# Reshaping a nanobody against ribosomal protein uL29

The target is large ribosomal subunit protein uL29: MAILKASEIRELSVEEMKGKIAELKRELMKEGVNKSTGGAPSNPGKISETKRTIARILTIMKEKEAQAENA

The starting binder is a 123-residue nanobody: QVQLQESGGGLVQAGGSLRLSCAASERSPRINAVGWFRQAPGREREFLAQIRWFGDTTYYAESVKDRTTISRDNAKNTVYLEMNNLNADDTGIYFCAASRSIRVTSVADANYWGQGTQVTVSS

This is the structural model for those sequences.
Amino acid sequence: MAILKASEIRELSVEEMKGKIAELKRELMKEGVNKSTGGAPSNPGKISETKRTIARILTIMKEKEAQAENA
Amino acid sequence: QVQLQESGGGLVQAGGSLRLSCAASERSPRINAVGWFRQAPGREREFLAQIRWFGDTTYYAESVKDRTTISRDNAKNTVYLEMNNLNADDTGIYFCAASRSIRVTSVADANYWGQGTQVTVSS
Repeated sequence: MAILKASEIRELSVEEMKGKIAELKRELMKEGVNKSTGGAPSNPGKISETKRTIARILTIMKEKEAQAENA
Repeated sequence: QVQLQESGGGLVQAGGSLRLSCAASERSPRINAVGWFRQAPGREREFLAQIRWFGDTTYYAESVKDRTTISRDNAKNTVYLEMNNLNADDTGIYFCAASRSIRVTSVADANYWGQGTQVTVSS
């Protein structure tokens, strides 16, 4: 159930990566509101994959910065 | 589950333009690209254009790129296709497609399809 694979993330521009992170953070905020009102998350595996995807994007952004220094 | 609904088809005069809309029922973080295809009578579905769901990166089929524009309105969860200088060969059913991949340039890439909207070009 991957939202984005690492290979796909590497094809994105940094601007697109930031946009996807913003989208995913908004999704996590929706799940936090549901918990606050006493509701259960609709899909706990979705929350975990969303957090993992954000981390994966951040890692790849750092890799791109390191590669640019070698140019 | 996301559902796609095309609109804007109909009868168009040769030399005219089409402006199609594809409304998505919801914004899903699993949808990464949206594109347009068409199917002329007796032919296979043909890629026309795609746009990424979370950015402005676009890609067009070479045969139509000089007269075609794809765009998106995030507030409406809607993707638009504009094509100018139509001729009889543009007659067909136009489909919206969405993908979990960042590319939807082939039928195999698509995970969701709209029902299609008929465009007929008369002389």

The site spans target helices rich in glutamate, along with loop residues Met1 to Leu4, Leu12 and Ser13. The nanobody's CDR1 loop lies near target Ile3, Lys20 and Glu23, CDR2 near Leu12 and Glu16, and CDR3 near Glu8 and Glu11. Numbering is sequential along each chain, without an antibody numbering scheme.

All structures and outcomes here are computed, and none has been confirmed by experiment. Each trial makes substitutions in the parent, the best binder so far, and is compared with it.

## Trial 1

Problem: Do Pro29 to Arg and Arg103 to Glu make the association less stable?

Solution: Yes, it is predicted to be far less stable, and no reliable pose emerges. In the parent, CDR1's Pro29 touches target Glu27 and Lys46, while CDR3's Arg103 forms a salt bridge with target Glu11. Added bulk or charge repulsion could be responsible, but the substitutions cannot be separated.

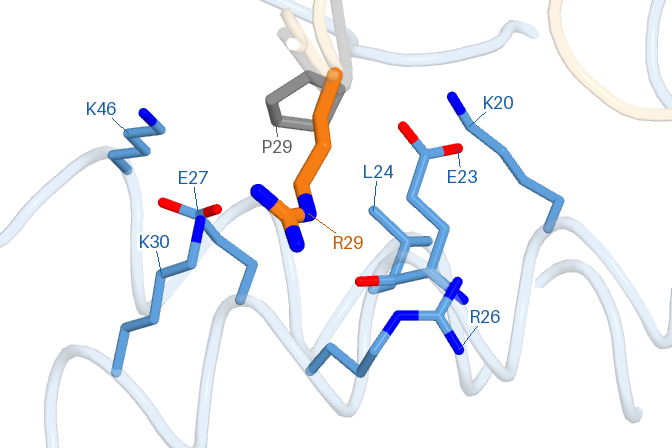
Pro29 to Arg, overlaid on the parent's pose near target Lys20, Glu27 and Lys46, with the old side chain gray, the new one orange and target residues blue. The close-ups each come from a single predicted structure, whose polar contacts are dashed; only those that persist from model to model count as bonds in the text.

## Trial 2

Problem: Is Phe54 to Tyr harmful or helpful to the complex?

Solution: Neither; the prediction is roughly neutral. This CDR2 ring still rests against target Leu12, Glu16 and Lys20, and adds Gly19. Meanwhile, binder Asn32 loses its hydrogen bond to the target's Ile3 backbone.

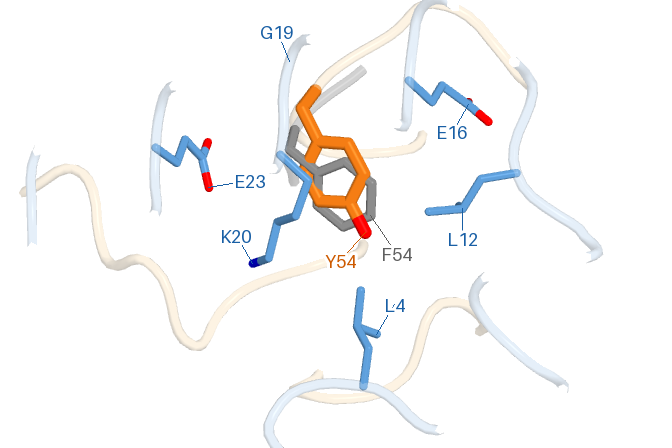
Phe54 to Tyr beside target Leu12, Glu16, Gly19 and Lys20.

## Trial 3

Problem: After Arg27 to Phe and Arg103 to Gly, does binding go down?

Solution: Yes, predicted binding falls sharply, leaving no dependable pose. Neither replacement can keep its predecessor's salt bridge, to target Glu23 from CDR1 or Glu11 from CDR3. Losing two positive charges may matter on this acidic surface, though their individual costs are unknown.

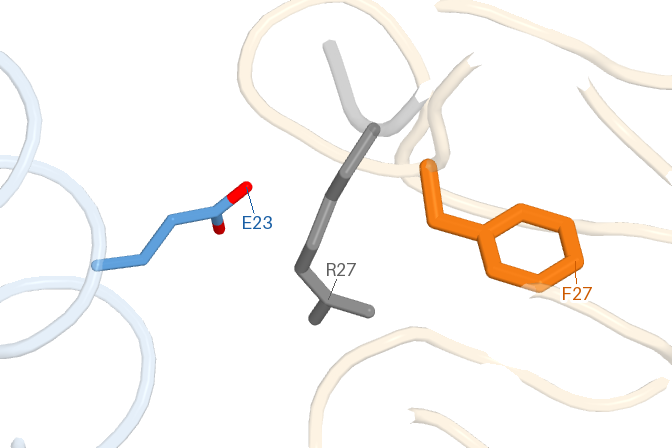
Arg27 to Phe, overlaid on the parent's pose beside target Glu23.

## Trial 4

Problem: Does binding survive Arg103 to Leu intact?

Solution: No, it weakens greatly in the prediction, and the complex cannot be placed with confidence. Leucine cannot pair with target Glu11 and may be too hydrophobic for this spot. That does not establish that the salt bridge itself is essential.

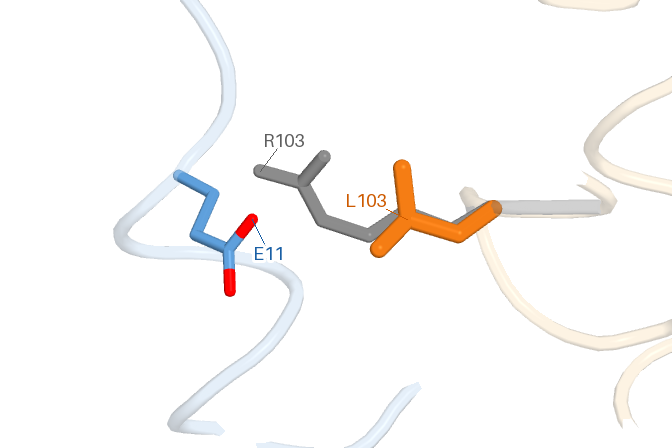
Arg103 to Leu, overlaid on the parent's pose beside target Glu11.

## Trial 5

Problem: Compared with the parent, does Asn32 to Phe improve binding?

Solution: No, predicted binding declines steeply, with no trustworthy pose. CDR1's Asn32 sits against target Leu4 and hydrogen bonds to Lys20 and the Ile3 backbone. A phenyl ring offers neither bond and is probably too large.

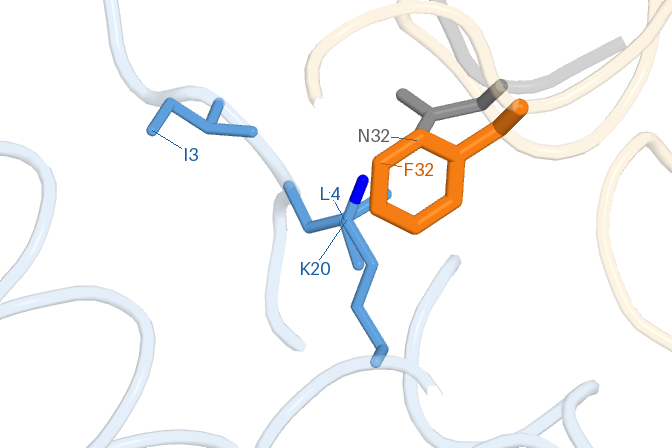
Asn32 to Phe near target Ile3, Leu4 and Lys20.

## Trial 6

Problem: Does Pro29 to Val compromise binding?

Solution: It doesn't; predicted binding strengthens. Valine keeps the backbone hydrogen bond to target Lys20 and the Glu27 contact, gives up Lys46, and gains Ile3, Glu23 and Leu24. Its branched hydrocarbon side chain seems well matched to the nonpolar Ile3 and Leu24. Val29 is carried forward.

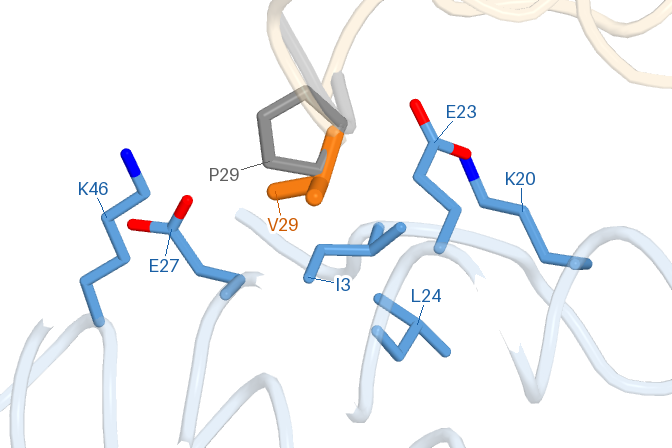
Pro29 to Val among target Ile3, Lys20, Glu23, Leu24 and Glu27.

## Trial 7

Problem: Do Arg30 to Tyr and Thr57 to Lys make the association less stable?

Solution: No, it is predicted to become more stable. In CDR1, Tyr30 trades a hydrogen bond to the target's Met1 backbone for broad packing across Met1, Ala2, Ile3 and Lys46. In CDR2, Lys57 lies against target Glu16, where threonine made a hydrogen bond. Binder Val29 also reaches target Lys46, though binder Arg27 nears the like-charged target Lys20. Either substitution could supply the gain, and both are carried forward.

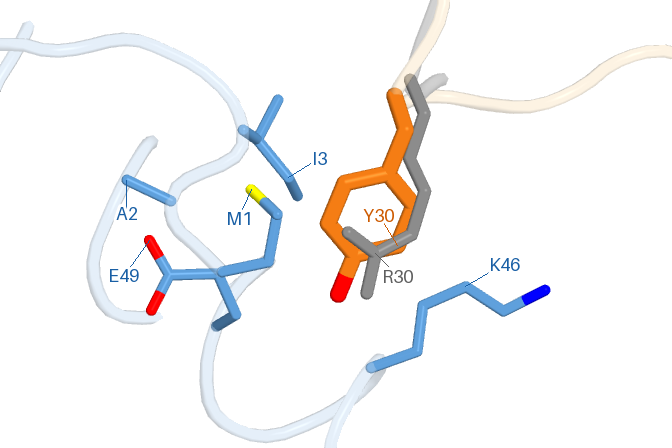
Arg30 to Tyr beside target Met1, Ala2, Ile3 and Lys46.

## Trial 8

Problem: Are Phe54 to Leu and Ile102 to Lys harmful or helpful?

Solution: Very harmful in the prediction, which settles on no clear pose. Both parent residues touch target Leu12, and CDR3's Ile102 also contacts Glu8 and Glu11. Disturbing that shared hydrophobic contact from both sides is a plausible cause.

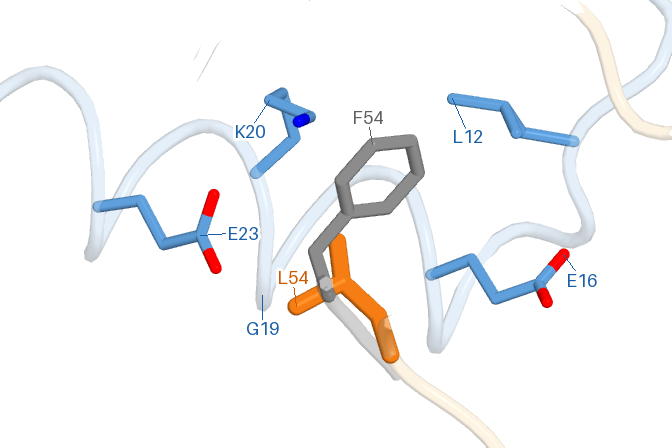
Phe54 to Leu near target Leu12, Glu16 and Lys20.

## Trial 9

Problem: After Tyr30 to Val and Phe54 to Val, does binding go down?

Solution: Yes, predicted binding drops. Val30 makes no lasting target contact, and Val54 keeps target Gly19 and Lys20 but loses Leu12 and Glu16. Binder Val29 also slips off target Ile3 and Lys46. Valine appears too short to replace either ring, though the blame cannot be divided.

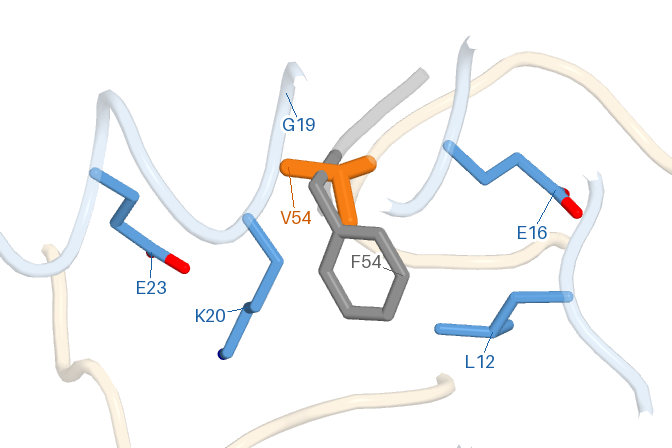
Phe54 to Val near target Leu12, Glu16, Gly19 and Lys20.

## Trial 10

Problem: Does binding survive Val29 to Gln and Phe54 to Tyr intact?

Solution: No, it is predicted to weaken. Gln29 gains a hydrogen bond to target Thr50 but leaves Glu23 and Glu27, and binder Tyr30 loses target Ala2 and Lys46. Tyr54 keeps phenylalanine's contacts, so suspicion falls on glutamine unsettling CDR1.

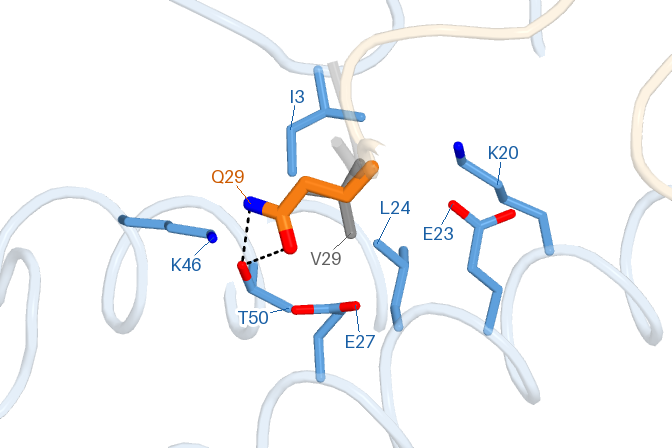
Val29 to Gln among target Ile3, Leu24, Lys46 and Thr50.

## Trial 11

Problem: Compared with the parent, do Tyr30 to Leu and Lys57 to Gln improve binding?

Solution: No, predicted binding declines. Leu30 keeps only target Ile3, Gln57 just grazes target Glu16, and binder Val29 loses target Lys46. Reduced packing and the loss of a positive charge near Glu16 could each contribute.

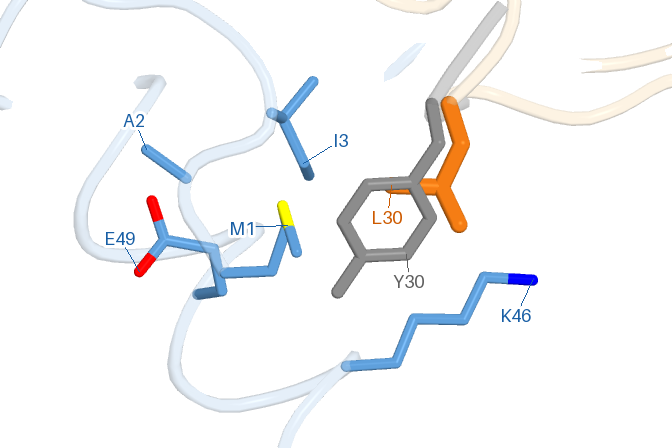
Tyr30 to Leu near target Met1, Ala2, Ile3 and Lys46.

## Trial 12

Problem: Do Tyr30 to Lys and Ile31 to Thr compromise binding?

Solution: No, predicted binding is about the same, and the parent stays. Lys30 touches only target Ile3, while CDR1's Thr31 gives up a faint contact with target Lys20. The contacts do not explain why so much lost packing is tolerated.

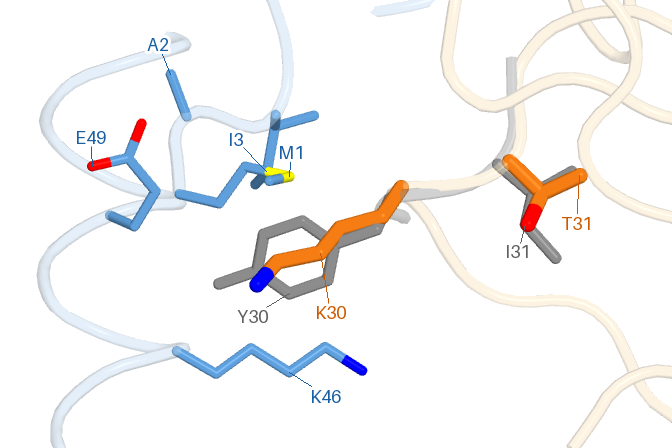
Tyr30 to Lys, from the variant with Ile31 to Thr, near target Met1, Ile3, Lys46 and Glu49.

## Trial 13

Problem: Does Tyr30 to Leu alone make the association less stable?

Solution: Yes, it is predicted to be less stable. Leucine again keeps target Ile3 but loses Met1, Ala2 and Lys46, so trial 11's decline does not require Gln57. The lysine variant loses the same contacts without a penalty, so packing is only a partial explanation. A long side chain with a polar tip may suit this position better.

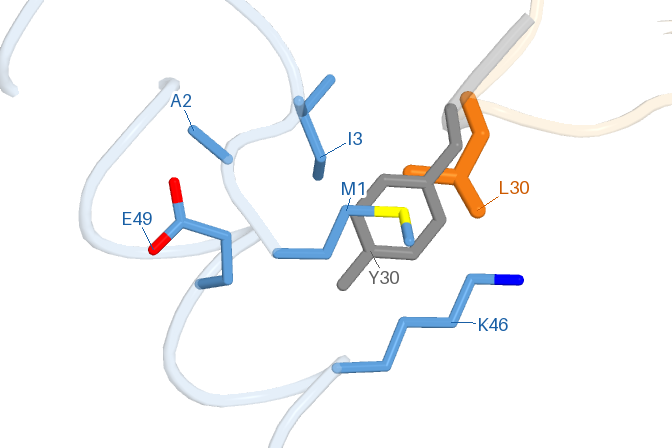
Tyr30 to Leu beside target Met1, Ala2, Ile3 and Lys46.

## Trial 14

Problem: Is Phe54 to Leu alone harmful or helpful?

Solution: Harmful, according to the prediction. Like valine, leucine retains target Gly19 and Lys20 but loses Leu12 and Glu16, suggesting that it takes a ring to span this patch. The decline is milder than in trial 8, which implicates Lys102 in that larger loss.

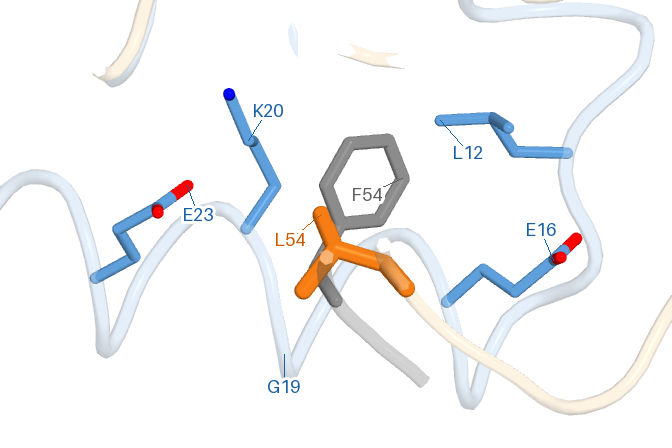
Phe54 to Leu beside target Leu12, Glu16, Gly19 and Lys20.

## Trial 15

Problem: After Arg103 to Lys, does binding go down?

Solution: No, predicted binding stays level, and the parent is kept. Lysine preserves the positive charge but makes no steady contact with the target. The salt bridge to target Glu11 therefore looks dispensable in this parent.

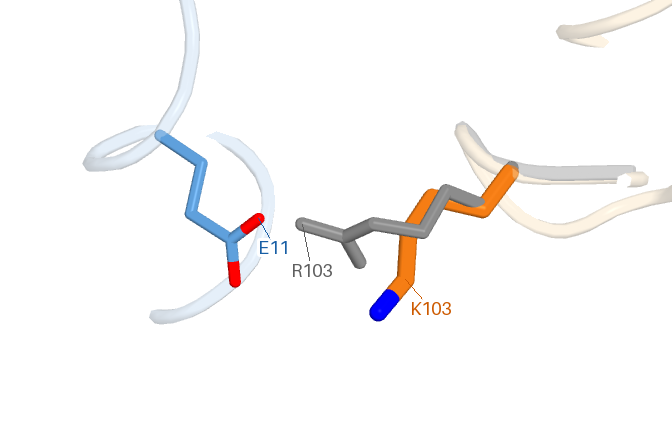
Arg103 to Lys near target Glu11.

## Trial 16

Problem: Does binding survive Asn32 to Asp intact?

Solution: No, it is predicted to weaken severely. Aspartate keeps target Leu4 and forms a salt bridge with Lys20, but loses the hydrogen bond to the Ile3 backbone. That bond vanishes harmlessly in trial 2, so the likelier cost is placing a negative charge against hydrophobic Leu4 on a largely acidic surface.

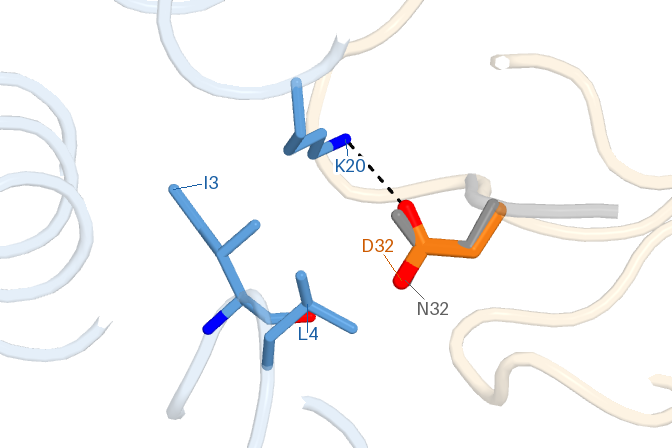
Asn32 to Asp beside target Ile3, Leu4 and Lys20.

## Trial 17

Problem: Compared with the parent, does Gly55 to Asn improve binding?

Solution: No, predicted binding is on a par, so glycine stays. Either residue at this CDR2 position only brushes target Glu16. Binder Phe54 picks up target Glu23, without an evident benefit.

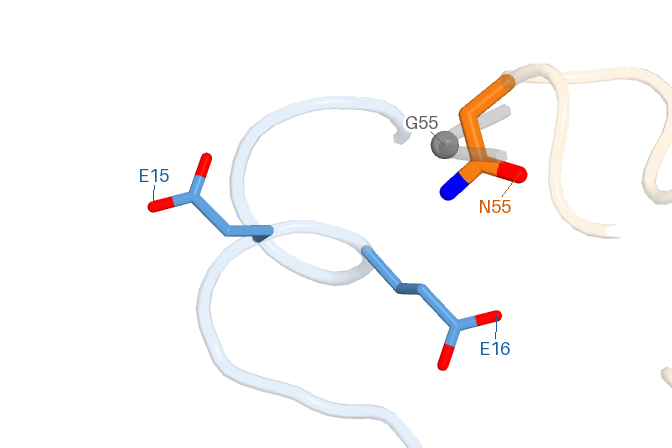
Gly55 to Asn near target Glu15 and Glu16.

## Trial 18

Problem: Does Arg103 to Thr compromise binding?

Solution: No, predicted binding is intact, and the parent is unchanged. Threonine has neither the charge nor a lasting contact with target Glu11. A polar residue may be enough here, although leucine's steep loss in trial 4 comes from a different parent.

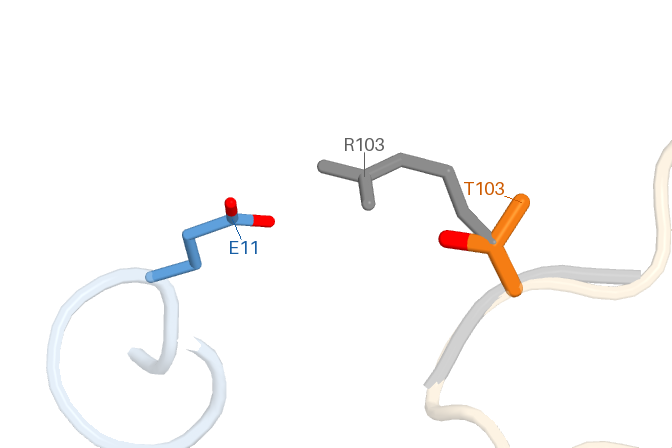
Arg103 to Thr near target Glu11.

## Trial 19

Problem: Does Phe54 to Tyr, on the current parent, make the association less stable?

Solution: No, it is predicted to become more stable, and Tyr54 is kept. The ring covers the same target residues: Leu12, Glu16, Gly19 and Lys20. Binder Arg27 moves away from target Lys20, but binder Asp56 nears the like-charged target Glu15, and binder Asn32 loses its bond to the target's Ile3 backbone. These shifts do not clearly explain the gain. The same substitution is neutral in trial 2, so its value seems to depend on the rest of the binder.

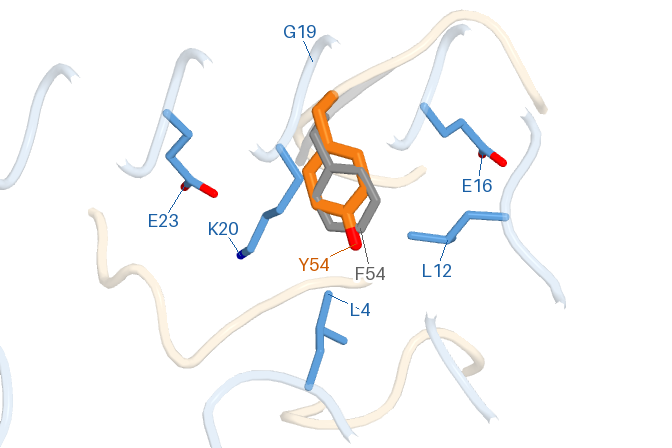
Phe54 to Tyr against target Leu12, Glu16, Gly19 and Lys20.

## The best design

The best design carries Pro29 to Val, Arg30 to Tyr, Phe54 to Tyr and Thr57 to Lys. Its interface is modelled with confidence, and it is predicted to bind far better than the starting nanobody.

Its sequence is: QVQLQESGGGLVQAGGSLRLSCAASERSVYINAVGWFRQAPGREREFLAQIRWYGDKTYYAESVKDRTTISRDNAKNTVYLEMNNLNADDTGIYFCAASRSIRVTSVADANYWGQGTQVTVSS

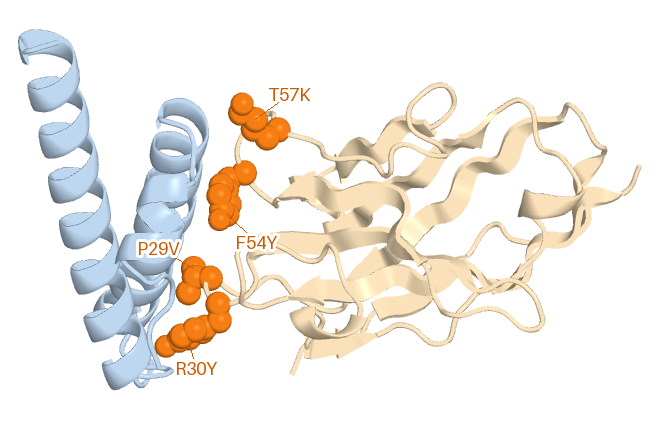
The final complex, with the target pale blue, the binder pale orange and side chains that differ from the start as orange spheres.

## What this target wants

In CDR1, the predictions favor a compact hydrophobic residue at 29, against target Ile3 and Leu24, and tyrosine at 30, across the target's N-terminus. Lysine at 30 is tolerated alongside Thr31. Position 32 favors a small neutral amide that hydrogen bonds to target Lys20.

In CDR2, they favor an aromatic ring at 54, reaching from target Leu12 to Lys20. The best design also keeps binder Arg27 paired with target Glu23, Arg52 and Lys57 beside target Glu16, and Ile102 against target Leu12, though none of these is tested alone. Position 55 accepts asparagine, and 103 accepts lysine or threonine in the improved binder.

The predictions argue against phenylalanine or aspartate at 32, and against leucine at 30, 54 or 103. Paired substitutions also cast doubt on valine at 30 or 54, long polar residues at 29 and lysine at 102.